Client: The target is an FHA domain-containing protein from unclassified Bacillota, possibly a single domain of it: MSEIRVCENCNHPNDINNLECENCGFDLSFVIPIDESELVKQVESSSNTVGTATVGSKNCNLCLVSIDGKVTIPIYNELVIGRDGVQKEYFEKSNYVSRKHAIFYIENGEVFVFDASTNGTFLNDMRLPKLTKSPIHSSDKITFADVSFEVHYANR

The starting design is a 67-residue minibinder: NNYMEAERELERLLREFEREPPEDKAPVLIKLVELIEDNPQLYERFMRRVEPYLTPYYKRYVRTILN

The two are predicted to dock like this:
């Protein structure tokens, strides 16, 4: 079988007969099948992935560094930012950061942020739409309500 | 009492969620998920009512926060 459906949520390649993504459960009914050779082309066009064929790596080469320099948060798949998330003592000082404010997702080496807040997540001072993935890159500024971070490469 | 308040709020938010056009459902879903975090006994009623309207992005959000 040379045709597959690539999940729009996690980019996992699925058998054409799957109704839901085997990796994340995302509905595949409306995903247009592609040839498996197209998947190889996608991998080659992305930035250099280190040596493995493993799709869905939980790691990326990015971290969040607070503007005040006090915390550094490595970005990993399903990282939750908020008063109930990582570094909660830092975020608890804000009255405006939600308990589950934003979620980061990693798909094929690309990093996305998902706003789930009351008071907004801002990417380079632009308010993000809620529950929609927004790509982020090194040097971006991300503000969770009133708490600001820059995106940095973890090795730099 | 808190049980009756949570059930009343759930029904209010569910009706709002059902009424809102698709492009405006996200803020209501966020409020619903926050309510269910604080009232996990209401999960089944919440899920039964919202499931017909969940897009793949909404499903991912719900799973990340409530599972």
């Amino acid at each position: 079988m040379s045709e597959i459906r690539v999940c729009e949520n996690c980019n996992h390649p699925n058998d054409i007969n799957n109704l839901e993504c085997e990796n994340c459960g995302f509905d595949l009914s409306f995903v247009i099948p592609i040839d498996e050779s197209e998947l190889v082309k996608q991998v080659e066009s992305s930035s250099n992935t280190v040596g493995t064929a493993t799709v869905g790596s939980k790691n990326c080469n990015l971290c969040l560094v607070s503007i005040d320099g006090k915390v550094t948060i490595p970005i990993y798949n399903e990282l939750v930012i908020g008063r109930d998330g990582v570094q909660k003592e830092y975020f608890e000082k804000s009255n405006y950061v939600s308990r589950k404010h934003a979620i980061f997702y990693i798909e094929n080496g690309e990093v996305f942020v998902f706003d789930a807040s009351t008071n907004g997540t801002f990417l380079n001072d632009m308010r993000l739409p809620k529950l929609t993935k927004s790509p982020i890159h090194s040097s971006d500024k991300i503000t969770f309500a009133d708490v600001s971070f820059e995106v940095h490469y973890a090795n730099r | 009492n808190n049980y009756m308040e949570a059930e009343r709020e759930l029904e209010r938010l569910l009706r709002e969620f059902e009424r809102e056009p698709p492009e405006d459902k996200a803020p209501v879903l966020i409020k619903l998920v926050e309510l269910i975090e604080d009232n996990p006994q209401l999960y089944e009623r919440f899920m039964r009512r919202v499931e017909p309207y969940l897009t793949p992005y909404y499903k991912r959000y719900v799973r990340t926060i409530l599972n």

Where does it sit?

Consultant: Binder helices 2 and 4 cover a hydrophobic target patch of I103, Y105, F114, A116 and L131, bordered by charged residues including E78, R99, K100, K130 and K133. All structures and outcomes here are computed predictions, plausible but untested by measurement.

Client: The first step is Y61F, in helix 4, where the tyrosine rests against target I103, A116 and L131. True or false: the variant is predicted to bind less tightly.

Consultant: True, far less tightly. No reliable pose emerges. The hydroxyl may matter, though the contacts don't show why.

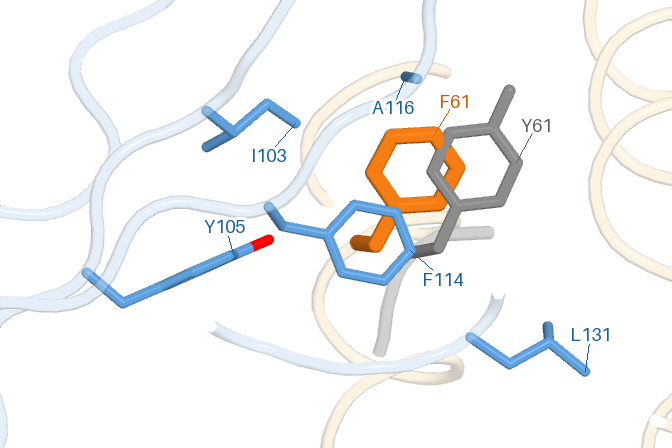
Y61F near target I103, A116 and L131, with the old side chain gray, the new orange and target residues blue. Dashes in these pictures mark polar contacts in a single prediction; only those that persist from model to model count as bonds in the text.

Client: In helix 2, binder A26 touches target K130 and L131. Is A26V a poorer binder in the model?

Consultant: Yes, much poorer, with no dependable placement. Valine's branch probably crowds a close approach to that loop.

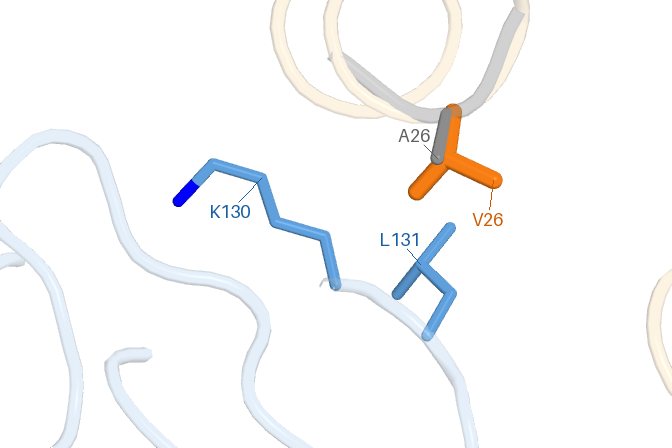
A26V overlaid on the earlier pose, with target K130 and L131.

Client: Binder E37 forms a salt bridge with target K100. Does E37Q retain, exceed or fall short of the working design's predicted binding?

Consultant: It falls far short, and the pose becomes uncertain. Glutamine is similar in size but neutral, so the charge likely matters.

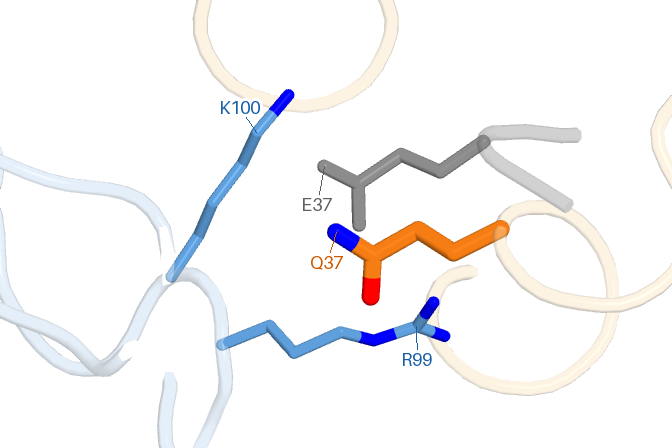
E37Q beside target R99 and K100.

Client: Does A26L, replacing the alanine against target K130 and L131, leave affinity intact?

Consultant: No, predicted affinity drops sharply. No convincing complex forms, presumably because leucine also needs too much room.

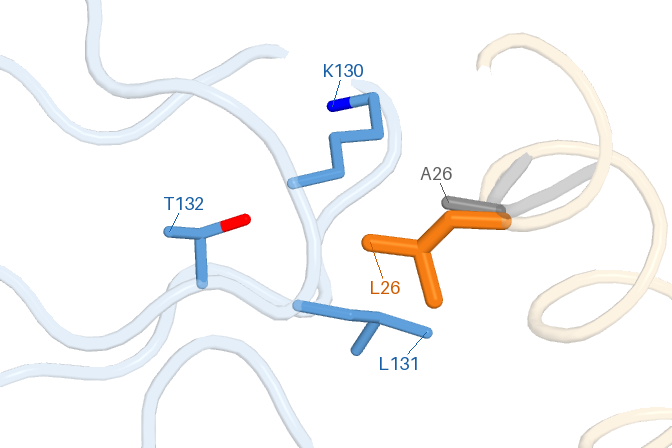
A26L overlaid on the earlier pose, with target K130, L131 and T132.

Client: Binder R60 hydrogen-bonds to target N9, leans on Y105 and pairs with E107. What's the outcome of R60Y?

Consultant: A predicted reduction. The pose shifts, and the tyrosine hydrogen-bonds to target N77 and E78, with packing and a backbone hydrogen bond at Y105. Accommodating the rigid ring may compromise the overall fit.

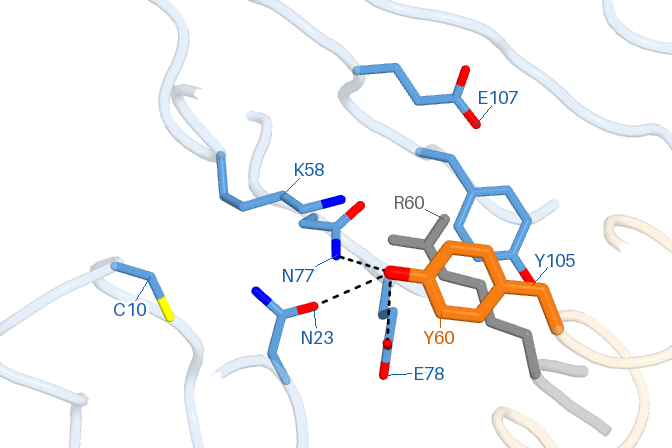
R60Y among target N77, E78, Y105 and E107.

Client: Binder T64 touches target I103 and hydrogen-bonds to Y105. Imagine changing only T64I. How would affinity compare?

Consultant: It is predicted to be higher, so T64I enters the working design. Isoleucine lies against target E78, I103 and Y105, and the added hydrophobic contact probably outweighs the lost hydrogen bond. Elsewhere, binder R60 and R63 gain salt bridges to target E78, binder Y57 gains a hydrogen bond to target K133, and binder Y61 loses touch with target I103.

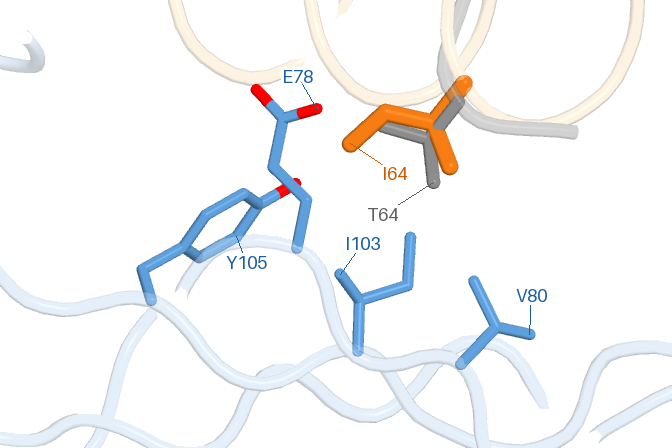
T64I with target E78, V80, I103 and Y105.

Client: Binder E34 only grazes target R99 and T118. True or false: E34I weakens predicted binding.

Consultant: True, greatly, leaving no trustworthy pose. Such faint contacts don't explain that, though an acid may suit the positive charge nearby.

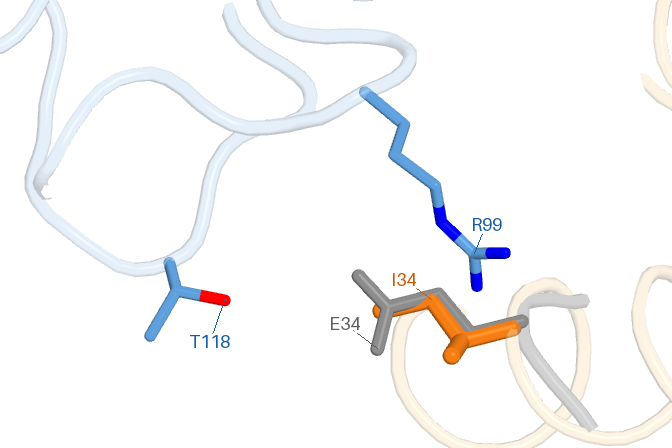
E34I overlaid on the earlier pose, with target R99 and T118.

Client: A26E puts an acid where alanine meets target K130 and L131. Is it a poorer binder?

Consultant: Yes, far poorer by prediction, with its placement unresolved. Any attraction to the lysine apparently cannot offset the added bulk.

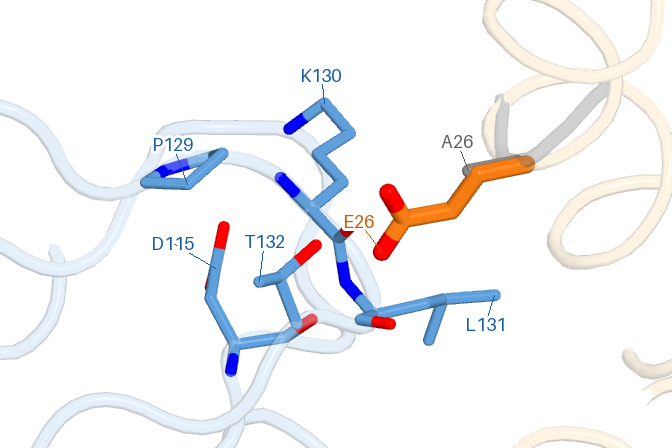
A26E overlaid on the earlier pose, with target D115, K130 and L131.

Client: A26R puts a base at that same contact with target K130 and L131. Does it retain, exceed or fall short of the working design's binding?

Consultant: It falls far short in the model, without a credible pose. Size is again the likely problem, perhaps compounded by repulsion from the lysine.

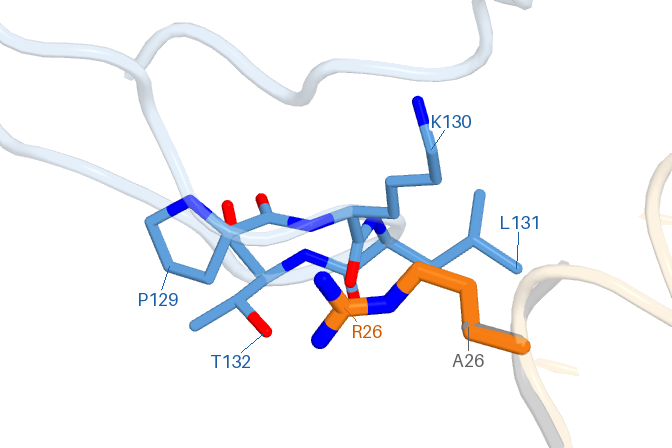
A26R overlaid on the earlier pose, with target P129 through T132.

Client: Binder R63 now pairs with target E78. Does R63A leave affinity intact?

Consultant: No, computed affinity drops. Alanine makes no lasting contact with the target, suggesting that the salt bridge contributes.

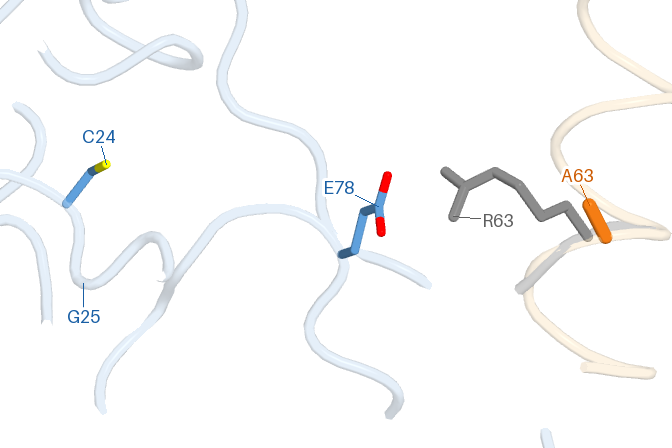
R63A near target C24, G25 and E78.

Client: Binder I64 sits against target E78, I103 and Y105. What's the outcome of I64A?

Consultant: A large predicted reduction, with no reliable docking. A methyl group is probably too small to cover this patch.

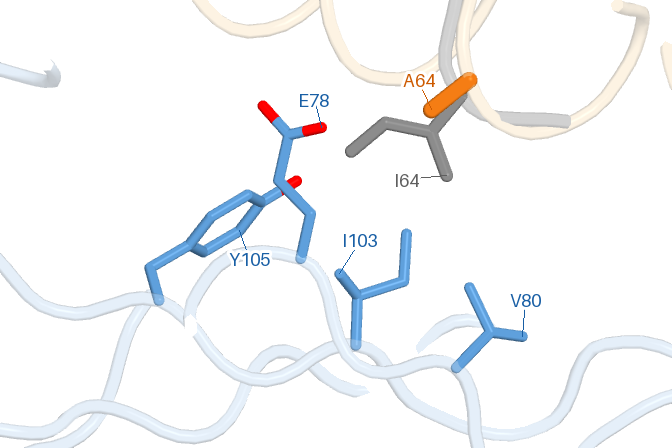
I64A overlaid on the earlier pose, with target E78, I103 and Y105.

Client: Binder R60 now bridges to target E78 and E107, hydrogen-bonds to N77 and touches Y105. With R60Q as the only mutation, how would affinity compare?

Consultant: Expected affinity is higher, and R60Q joins the working design. Glutamine stays against target Y105 and hydrogen-bonds to K133, while binder Y57 loses its contact with target F114 and its hydrogen bond to K133. A neutral, flexible side chain may suit the nearby lysine better than arginine does, without tyrosine's bulk.

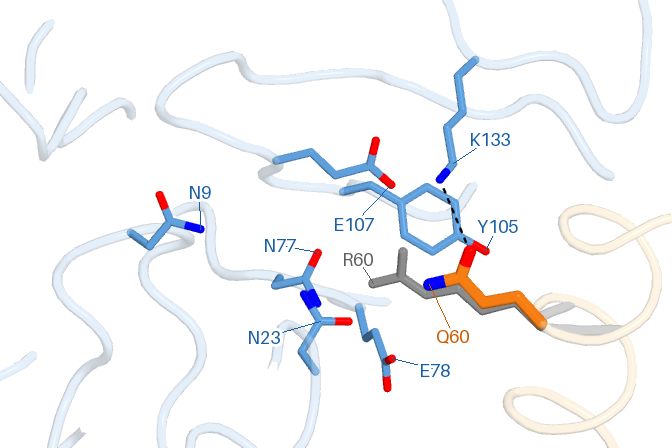
R60Q among target E78, Y105, E107 and K133.

Client: True or false: A26I, at the alanine touching target K130 and L131, binds less tightly than the working design.

Consultant: True, the predicted loss is large and the pose uncertain. Branched isoleucine probably meets the same shortage of space as valine.

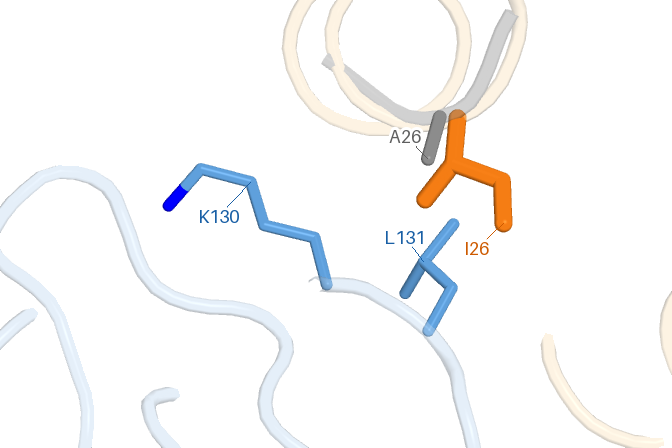
A26I overlaid on the earlier pose, with target K130 and L131.

Client: In helix 2, binder I30 nestles against target A116, K130 and L131. Is I30M a poorer binder?

Consultant: Yes, much poorer as modelled, with no clear bound arrangement. Methionine is also hydrophobic, so isoleucine's compact, branched shape seems important.

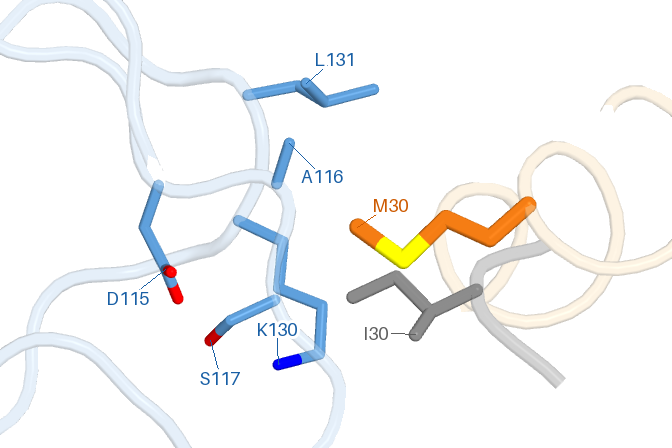
I30M with target A116, K130 and L131.

Client: In helix 4, binder Y57 now just rests on target K133. Does Y57D retain, exceed or fall short of the working design's predicted binding?

Consultant: It far exceeds it, and Y57D is carried forward. Aspartate keeps that contact and adds a salt bridge to the lysine, which likely prefers a complementary charge to a ring.

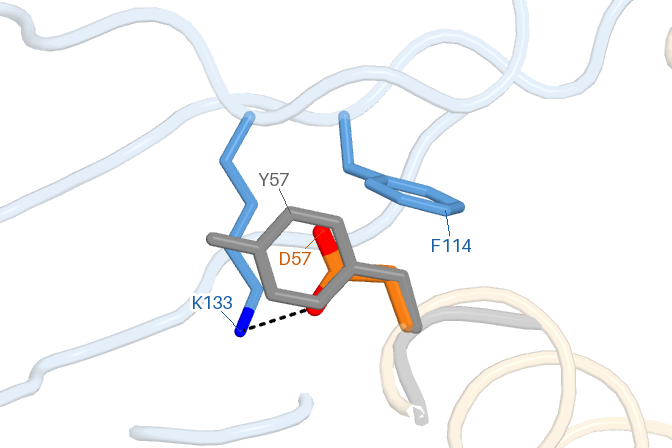
Y57D beside target F114 and K133.

Client: Binder I65 contacts target K100 and I103. Does I65Y leave affinity intact?

Consultant: No, predicted affinity falls steeply. Tyrosine still touches target K100 but loses I103, suggesting that the flat ring cannot fill the space as isoleucine does.

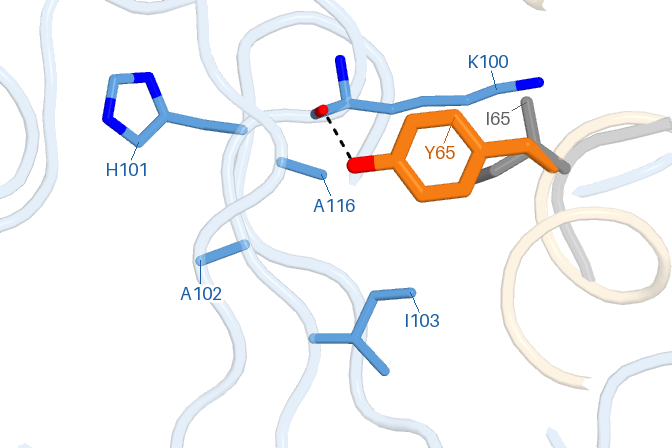
I65Y with the old binder overlaid on the new pose, near target K100 and I103.

Client: Binder Y61 now lies against target F114, A116 and L131. What's the outcome of Y61F in this working design?

Consultant: A large predicted reduction. Phenylalanine touches the same residues, so the contacts don't explain it. The hydroxyl again appears important, although it has no evident hydrogen-bond partner on the target.

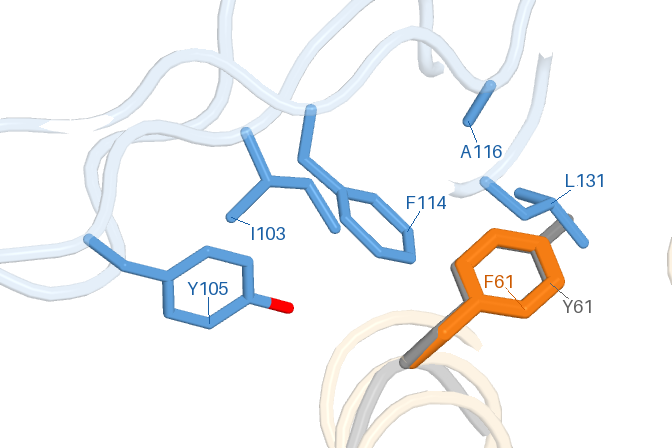
Y61F with target F114, A116 and L131.

Client: In helix 2, binder L29 touches target L131. Imagine changing only L29Q. How would affinity compare?

Consultant: It is predicted to be far lower, with no dependable pose. A polar amide probably disrupts the leucine-to-leucine packing, or the binder's own fold.

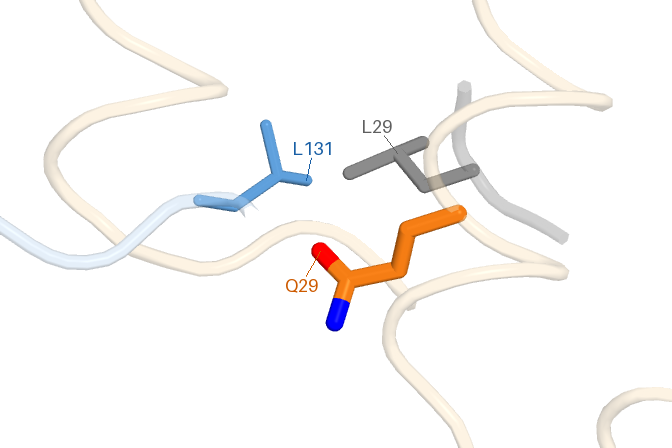
L29Q overlaid on the earlier pose, with target L131.

Client: Which design comes out best?

Consultant: The one carrying R60Q, T64I and Y57D, which has a confidently modelled interface and far better predicted binding than the start: NNYMEAERELERLLREFEREPPEDKAPVLIKLVELIEDNPQLYERFMRRVEPYLTPDYKQYVRIILN

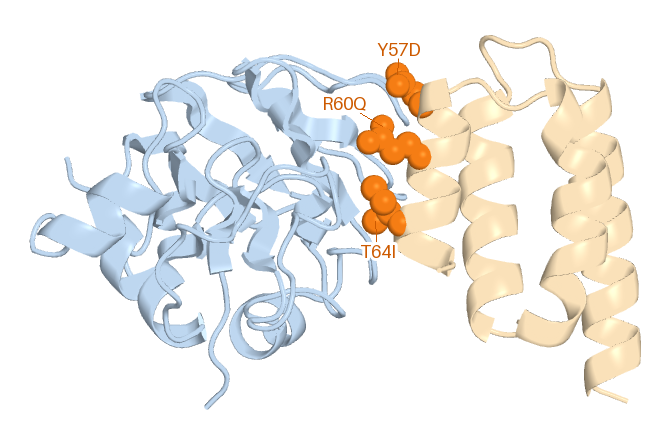
The final complex, with the target pale blue, the binder pale orange and side chains that differ from the start as orange spheres.

Client: What does this target want from a binder?

Consultant: The predictions favor a closely fitted hydrophobic center. On helix 2, that means small A26, with L29 and I30, against target L131 and its neighbors. On helix 4, it means Y61 over target F114, A116 and L131, with I64 and I65 on target I103.

Around the rim, they favor complementary charges: binder E37 for target R99 and K100, binder D57 for target K133, and binder R63 for target E78. Neutral glutamine does best of those tried at binder position 60, even though it gives up salt bridges.

They argue against enlarging binder A26, shrinking I64, reshaping I30 or I65, making L29 polar, removing Y61's hydroxyl, or losing the charges at E34, E37 and R63.